An aspartate in the middle of a helix stands out on this target's surface: in the starting antibody design, three residues of a single heavy-chain loop meet it. The target is an aspartyl-phosphate phosphatase of the Spo0E family, from Rossellomorea, and the shown sequence may be one domain of the protein. The binder is an antibody Fv, a heavy chain (H:) paired with a light chain (L:).

Target: MITTRDTASEKVILHKISIKQKTMLRIGARYGLNDYRTVRISQELDKLITKYQELNIIKSAECPQR

Starting design: VH: QVQLQQSGAELVRPGASVTLSCKASGYTFTNGQMHWVKQTPVHGLEWIGTILPKYGKSAYNQKFKGKAILTAGKSSSTAYMELRSLTSEDSAVYYCTGRRLLVPYWGQGTLVTVSA VL: DVVMTQTPLSLPVSLGDQASISCRSSQSLLIDNVFLFLHWYLQKPGQSPNLLIYKDDSSFSGVPDRFSGSGSGTDFTLKISRVEAEDLGVYFCSQTLHPPYTFGGGTKLEIK

Everything said here about structure or binding comes from a model's prediction; nothing has been measured at the bench. Numbering simply runs along each chain as shown, not by an antibody scheme. Residues without a prefix belong to the target.

The aspartate is Asp46. H:Arg99 forms a salt bridge with it, and the backbones of H:Leu101 and H:Leu102 hydrogen-bond to it. Around it lies a largely helical, greasy surface. The light chain covers Leu14, Ile17, Met24, Leu45 and Tyr52, while the second heavy-chain loop lies over Ile57 and Ile58, with H:Lys57 paired to Glu62. Each variant below is compared with the current lead, which at first is the starting design.

**H:L102I with L:L97N**

H:Leu102, in the third heavy loop, packs against Ser42, Leu45 and Asp46, and its backbone hydrogen-bonds to Asp46. L:Leu97, in the third light loop, packs against Tyr52. One swap reshapes a greasy side chain; the other makes one polar.

The pair H:L102I and L:L97N is expected to weaken binding, so the current lead stays. The model does not settle on a trustworthy arrangement, so no new contacts can be read. A likely factor is that polar asparagine suits the ring of Tyr52 less well than leucine does, though the two swaps are not separated.

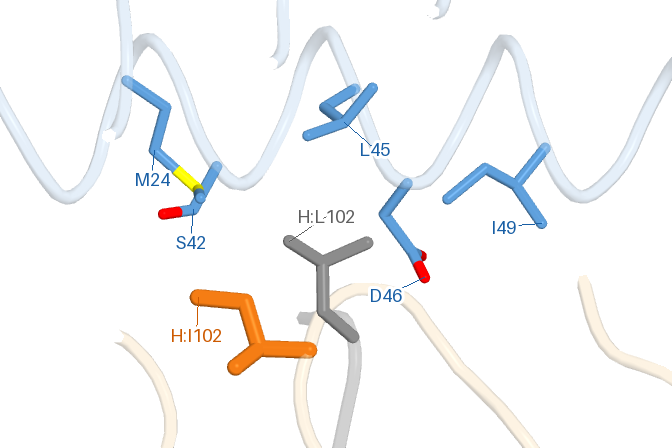
Close-up of H:L102I laid onto the earlier design's pose, with the old side chain gray, the new one orange, and target residues Met24, Ser42, Leu45, Asp46 and Ile49 blue. Dashes in these pictures mark polar contacts in a single prediction; the description keeps to bonds found in a majority of the models.

**H:L101P with L:L36R and L:F37Y**

H:Leu101 packs on Gln43 and hydrogen-bonds to Asp46 through its backbone. In the first light loop, L:Leu36 packs on Leu45 and Ile49, and L:Phe37 on Leu14 and Tyr52.

For this variant, the interface with the target is predicted to bind worse, and none of the swaps is kept. Again the modelled pose is too uncertain to read contact by contact. The likeliest problem is L:L36R, which brings a positive charge to a spot lined by Leu45 and Ile49, but the other two swaps could contribute.

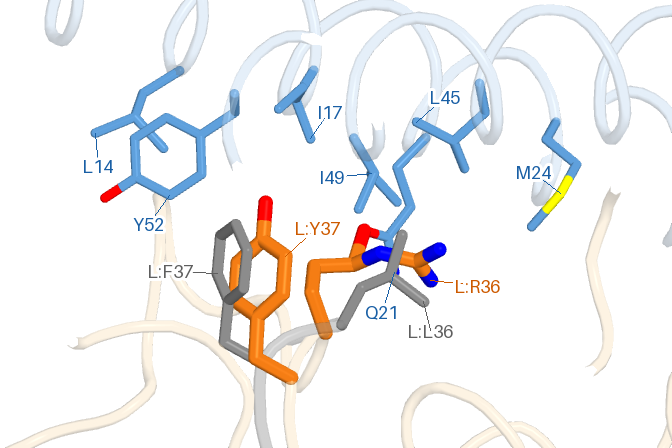
Close-up of L:F37Y and L:L36R, with target residues Leu14, Ile17, Gln21, Met24, Leu45, Ile49 and Tyr52.

**H:S58T with L:N33R and L:T96S**

H:Ser58 only grazes Ala61. L:Asn33 and L:Thr96 hydrogen-bond through their backbones, to Gln21 and Gln53 respectively.

The variant shows essentially unchanged predicted binding, and the current lead stays. Both backbone hydrogen bonds survive, and H:Thr58 still just grazes Ala61. This is a useful general point: a bond made by the backbone can outlast a change of side chain. Elsewhere, H:Lys57 loses its salt bridge with Glu62, with no predicted penalty overall.

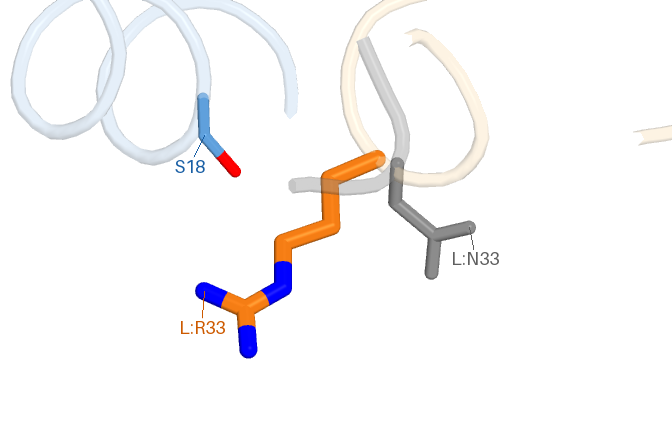
Close-up of L:N33R, with target residue Ser18.

**L:V34I with L:Y101M**

L:Val34 packs on Ile17 and Ser18 from the first light loop. L:Tyr101, in the third, makes slight contact with Gln53 and Ile57.

Predicted binding affinity following these swaps turns out about the same, so neither is carried forward. L:Ile34 keeps both of its predecessor's contacts and adds Leu14, as a slightly larger greasy side chain might. L:Met101 has no steady contact, and the backbone bond from L:Thr96 to Gln53 disappears. The small gain and the small losses may roughly cancel.

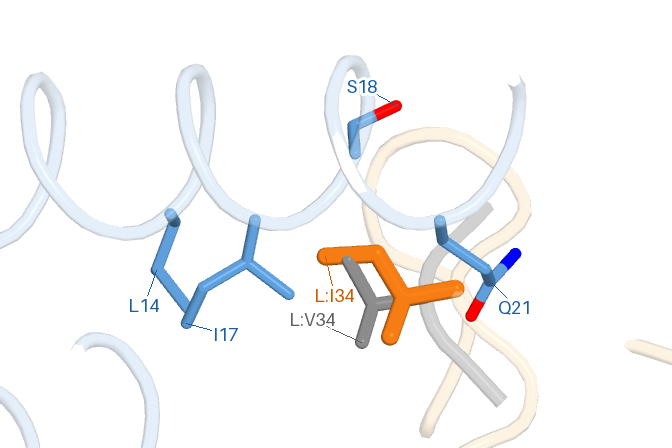
Close-up of L:V34I, with target residues Leu14, Ile17, Ser18 and Gln21.

**H:Y55F with H:L101I and L:Y101V**

H:Tyr55 packs on Ile58. H:Leu101 packs on Gln43 and bonds to Asp46 through its backbone, and L:Tyr101 grazes Gln53 and Ile57.

Together, the three swaps are expected to weaken binding, and the current lead stays. H:Phe55 now only brushes Glu54. H:Ile101 keeps the backbone bond but loses Gln43, and L:Val101 has no steady contact. H:Arg99 also gives up its hydrogen bond to Thr50. Contact is lost in several places at once, which may explain the drop, but the contacts do not say which loss matters.

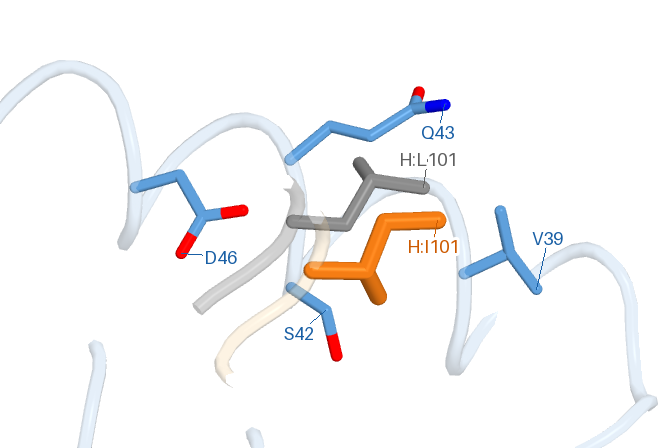
Close-up of H:L101I, with target residues Val39, Ser42, Gln43 and Asp46.

**H:R99M with L:F60M**

H:Arg99 has the richest set of contacts in the third heavy loop: a salt bridge with Asp46, packing on Ile49, and hydrogen bonds to Thr50 and Gln53. L:Phe60, in the second light loop, packs on Met24.

For this variant, the interface is predicted to bind no differently, and the current lead stays. H:Met99 has no steady contact, and L:Met60 merely brushes Ser42. However, the neighboring H:Arg100 now forms a salt bridge with Asp46. That replacement charge may offset part of the loss.

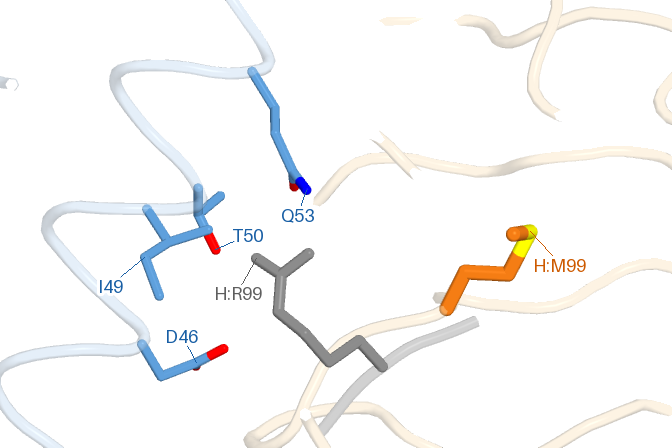
Close-up of H:R99M, with target residues Asp46, Ile49, Thr50 and Gln53.

**H:N31S with H:Y55I and L:F60Q**

H:Asn31 grazes Thr50 and Glu54, H:Tyr55 packs on Ile58, and L:Phe60 packs on Met24.

The variant shows about the same predicted binding, so its swaps are dropped. H:Ser31 and H:Ile55 make only light contact, with Thr50 and Ile58, and L:Gln60 makes none that is steady. In return, H:Lys57 packs on Ile58 and L:Leu36 on Gln21. These new contacts may make up for the thinner ones.

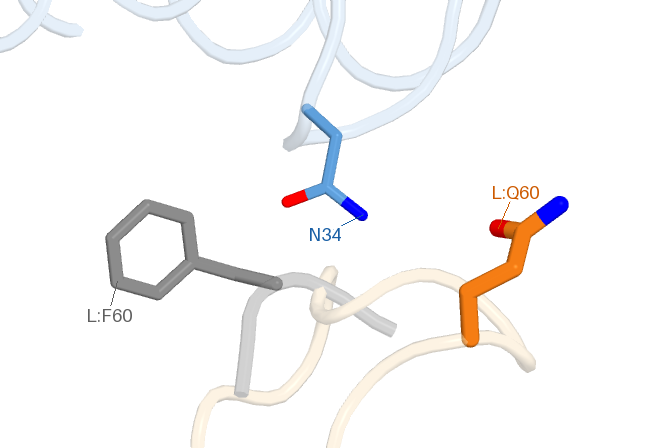
Close-up of L:F60Q, the old binder laid onto the new pose, with target residue Asn34.

**H:R99N with L:S59Y**

H:Arg99 is again the charged partner of Asp46, also touching Ile49, Thr50 and Gln53. L:Ser59 barely reaches Leu33.

Predicted affinity following this pair of swaps turns out roughly unchanged, and the current lead stays. H:Asn99 makes no steady contact, and this time no other salt bridge to Asp46 appears. L:Tyr59, however, packs on Met24, Leu25 and Leu33. The large aromatic side chain may compensate on the far side of the interface, though the contacts do not prove it.

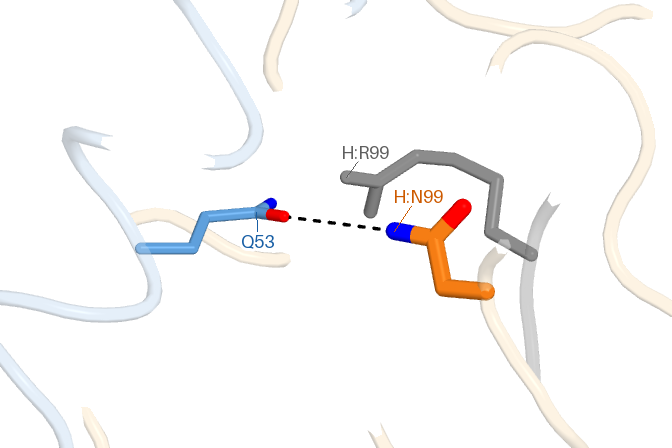
Close-up of H:R99N, the old binder laid onto the new pose, with target residue Gln53.

**H:A59Y with L:V34L**

H:Ala59 sits in the second heavy loop, lightly touching Ile57, Ser60 and Ala61. L:Val34 packs on Ile17 and Ser18.

The two swaps are expected to leave binding about as it is, so they are not kept. H:Tyr59 packs on Ile57 and Ile58, but H:Leu52 loses those same two residues, and H:Lys57 loses Glu62. L:Leu34 keeps its predecessor's contacts. The bulky tyrosine may simply take over the surface that leucine covered, a trade rather than a gain.

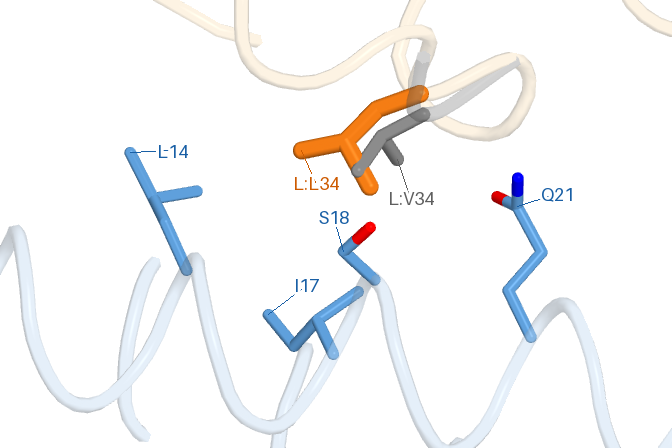
Close-up of L:V34L, with target residues Leu14, Ile17, Ser18 and Gln21.

**H:Y55D with L:F60Y**

H:Tyr55 packs on Ile58, and L:Phe60 on Met24. One swap introduces a negative charge; the other keeps an aromatic ring and adds a hydroxyl.

For this variant, the interface is predicted to bind about equally well, and the current lead stays. H:Asp55 has no steady contact, and H:Lys57 loses its salt bridge with Glu62. L:Tyr60 holds Met24 and adds Leu33, as an aromatic side chain plausibly can. That may balance the heavy-chain losses.

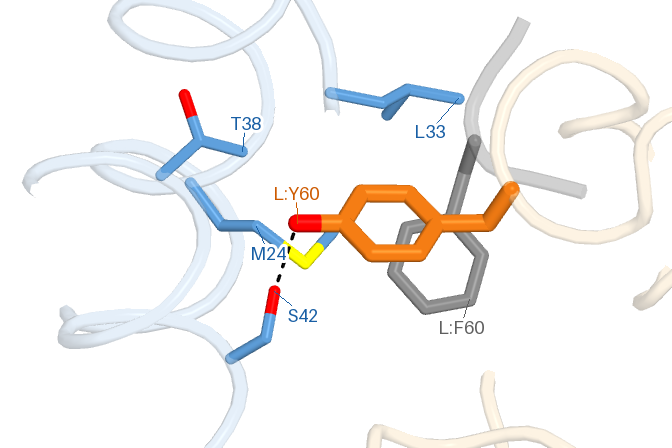
Close-up of L:F60Y, with target residues Met24, Leu33, Thr38 and Ser42.

**L:S59Y with L:S61D**

Both positions lie in the second light loop. L:Ser59 grazes Leu33, and L:Ser61 has no steady contact.

The variant shows little or no change in predicted binding, and the current lead stays. L:Tyr59 packs on Met24 and Leu33, while L:Asp61 just touches Leu33 and Asn34. But L:Phe60 lets go of Met24, so one aromatic residue may only be standing in for another.

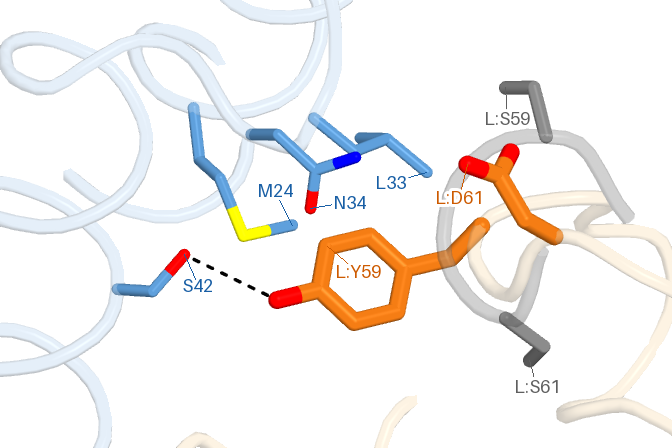
Close-up of L:S59Y and L:S61D, with target residues Met24, Leu33, Asn34 and Ser42.

**H:L52I with H:S58N and H:L101I**

H:Leu52 packs on Ile57 and Ile58, H:Ser58 grazes Ala61, and H:Leu101 packs on Gln43 with a backbone bond to Asp46.

Predicted affinity following these swaps turns out about level with the current lead, which stays. H:Ile52 keeps both isoleucines and adds Glu54. H:Ile101 keeps its backbone bond and packs on Leu45, Asp46 and Ile49. Against that, H:Arg99 loses its hydrogen bonds to Thr50 and Gln53. Added packing may be paid for in lost polar contacts.

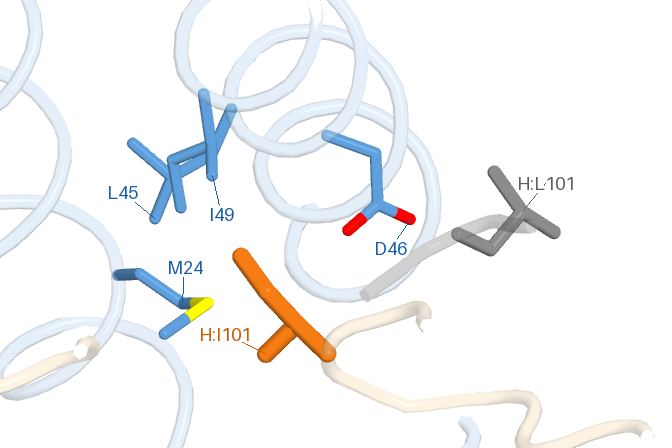
Close-up of H:L101I, the old binder laid onto the new pose, with target residues Met24, Leu45, Asp46 and Ile49.

**H:Q33L with H:L52I and H:S58A**

H:Gln33, in the first heavy loop, hydrogen-bonds to the backbone of Thr50 and packs on Glu54. H:Leu52 packs on Ile57 and Ile58, and H:Ser58 grazes Ala61.

This trio is expected to improve binding, and all three swaps enter the new current lead. H:Leu33 packs on Thr50, Gln53 and Glu54, H:Ile52 on Glu54, and H:Ala58 on nothing steady. H:Lys57 gains Ile58, and H:Leu102 gains Met24. Leucine's greasy side chain may favor closer packing than glutamine's polar one, but the trio was not taken apart.

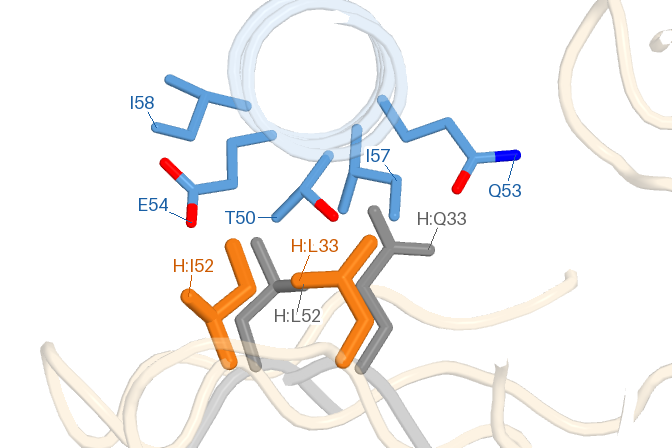
Close-up of H:Q33L and H:L52I, with target residues Thr50, Gln53, Glu54, Ile57 and Ile58.

**H:N31Y with H:L33F and H:A59K**

In the new lead, H:Asn31 grazes Thr50, H:Leu33 packs on Thr50, Gln53 and Glu54, and H:Ala59 packs on Ile57.

For this variant, the interface is predicted to bind far worse, and the current lead stays. Oddly, H:Phe33 keeps all its predecessor's contacts and adds Ile57, while H:Lys59 reaches Ile57 and Ser60. H:Tyr31 has no steady contact, and H:Leu101 loses its backbone bond to Asp46. The contacts do not account for so large a drop; crowding from the added bulk is one possibility.

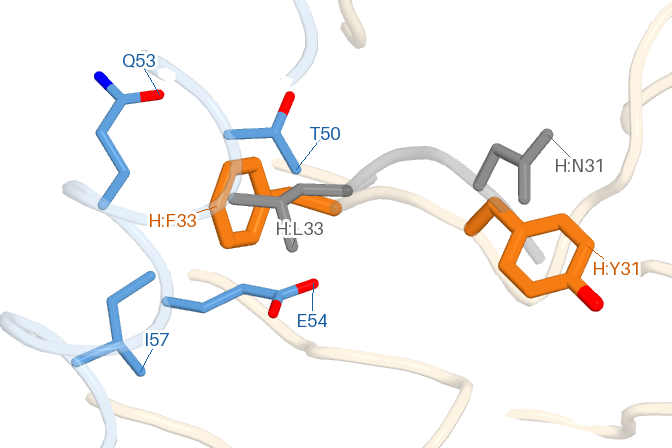
Close-up of H:L33F and H:N31Y, with target residues Thr50, Gln53, Glu54 and Ile57.

**H:L33F with H:T50S and L:Y101E**

H:Leu33 packs on Thr50, Gln53 and Glu54. H:Thr50 packs on Ile57, and L:Tyr101 grazes Gln53, Asn56 and Ile57.

The variant shows far poorer predicted binding, so the current lead stays. No trustworthy pose emerges, leaving the new contacts unknown. H:L33F is shared with the previous variant, so the larger aromatic side chain is a reasonable suspect. It has not been tested alone, however, and L:Y101E adds a charge beside Ile57.

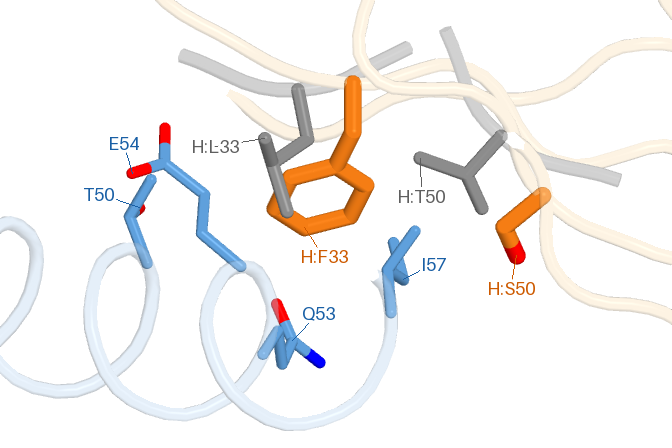
Close-up of H:L33F and H:T50S, with target residues Thr50, Gln53, Glu54 and Ile57.

**L:V34I with L:F37I**

L:Val34 packs on Ile17 and Ser18, and L:Phe37 on Leu14 and Tyr52.

Predicted binding affinity following the two swaps turns out lower, and neither is kept. L:Ile34 holds its contacts and adds Leu14, just as it did in the earlier background. L:Ile37 has no steady contact at all. Losing the aromatic ring beside Tyr52 is therefore the likelier cause, though not an isolated one.

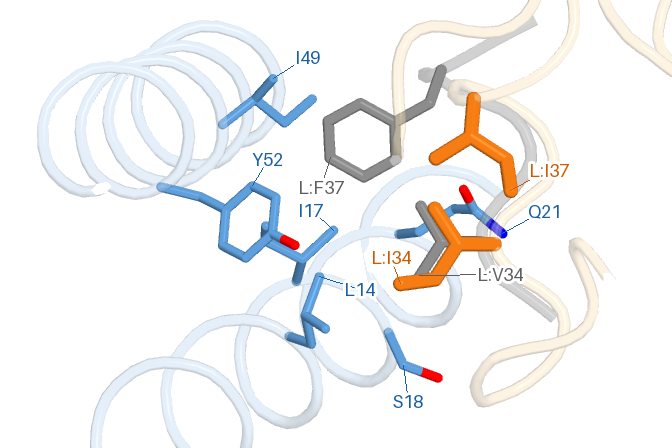
Close-up of L:V34I and L:F37I, with target residues Leu14, Ile17, Ser18, Gln21, Ile49 and Tyr52.

**L:T96R with L:P99L**

Both residues sit in the third light loop. L:Thr96 grazes Gln53, and L:Pro99 packs on Asn56 and Ser60.

The pair is expected to improve binding, and both swaps join the new current lead. L:Arg96 still only grazes Gln53. L:Leu99 packs on Asn56 and Ile57, and H:Tyr55 regains Ile58. The backbone bond from H:Leu101 to Asp46 is lost. Leucine's greasy contact with Ile57 may be what helps, but the share owed to arginine is unknown.

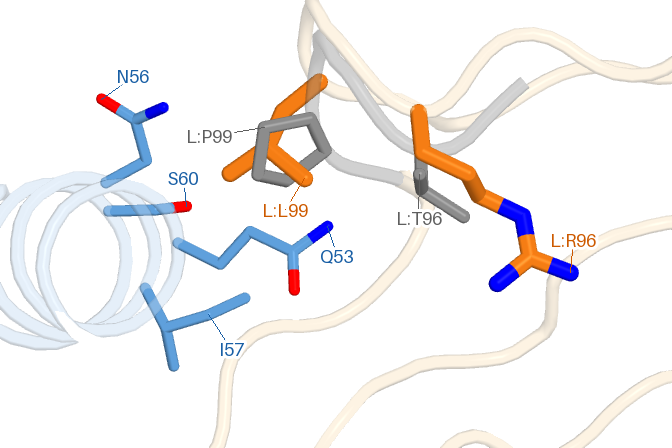
Close-up of L:P99L and L:T96R, with target residues Gln53, Asn56, Ile57 and Ser60.

**H:R100G with L:D32L**

H:Arg100 lightly touches Asp46, and L:Asp32 packs on Ser18.

For this variant, the interface is predicted to bind worse, and the current lead stays. H:Gly100 brushes Asp46 and Thr50, and L:Leu32 moves its packing to Leu14. Meanwhile H:Arg99 loses its packing on Ile49 and its hydrogen bonds to Gln53 and the backbone of Asp46. Removing one positive charge near Asp46 may hurt, but the two swaps remain entangled.

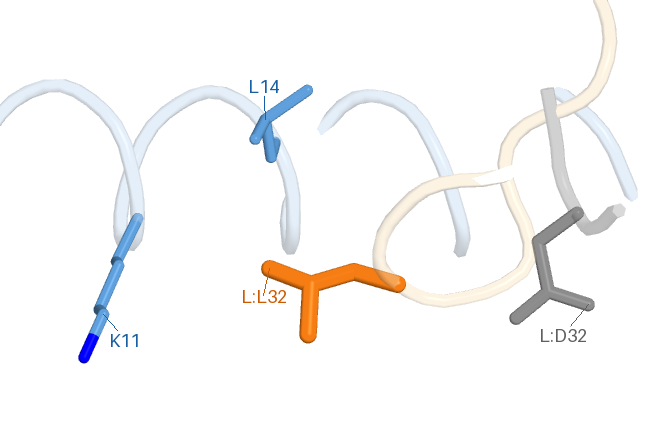
Close-up of L:D32L, the old binder laid onto the new pose, with target residues Lys11 and Leu14.

**The overall best design**

The best design carries H:Q33L, H:L52I, H:S58A, L:T96R and L:P99L. It is predicted to bind far better than the starting design, and its modelled interface is held with moderate confidence.

Final design: VH: QVQLQQSGAELVRPGASVTLSCKASGYTFTNGLMHWVKQTPVHGLEWIGTIIPKYGKAAYNQKFKGKAILTAGKSSSTAYMELRSLTSEDSAVYYCTGRRLLVPYWGQGTLVTVSA VL: DVVMTQTPLSLPVSLGDQASISCRSSQSLLIDNVFLFLHWYLQKPGQSPNLLIYKDDSSFSGVPDRFSGSGSGTDFTLKISRVEAEDLGVYFCSQRLHLPYTFGGGTKLEIK

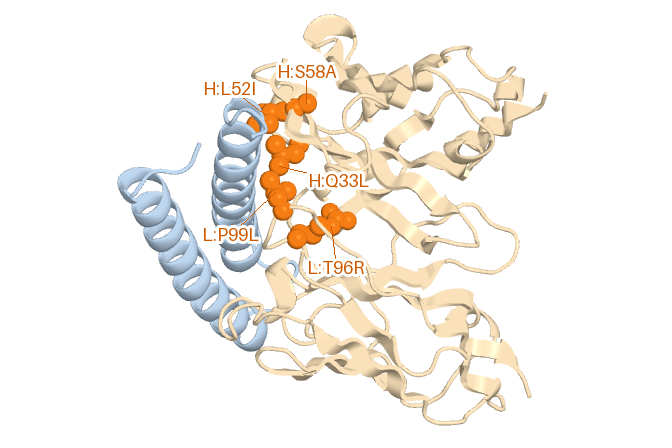
The whole final complex, target pale blue and binder pale orange, with the side chains that differ from the start shown as orange spheres.

**What this target wants from a binder**

The predictions favor greasy, well-fitted side chains over the helix that carries Thr50, Glu54, Ile57 and Ile58. Leucine at H:33, isoleucine at H:52 and leucine at L:99 all belong to the best design, though each arrived with company. Phenylalanine at H:33 is best avoided for now: both variants carrying it fall far behind.

Near Leu14, Leu45, Ile49 and Tyr52, the predictions favor leucine at L:36 and phenylalanine at L:37. Charge at the first, or loss of the ring at the second, appears only in weaker variants. Leucine at H:102 and L:97 is also the safer choice, on thinner evidence.

Around Asp46, positive charge makes chemical sense, and the final design keeps H:Arg99 there. Yet two swaps of that arginine left the predicted binding of the starting design about level, so a salt bridge in a model is not proof of a strong contribution. H:Arg100 is worth keeping, with the same caution.

Other positions look forgiving. L:34 accepts several greasy side chains, and L:60 and H:58 tolerate varied ones. H:55 does too, apart from one weaker variant with other changes. Effort is better spent on the central packing, changing one residue at a time wherever credit is still shared.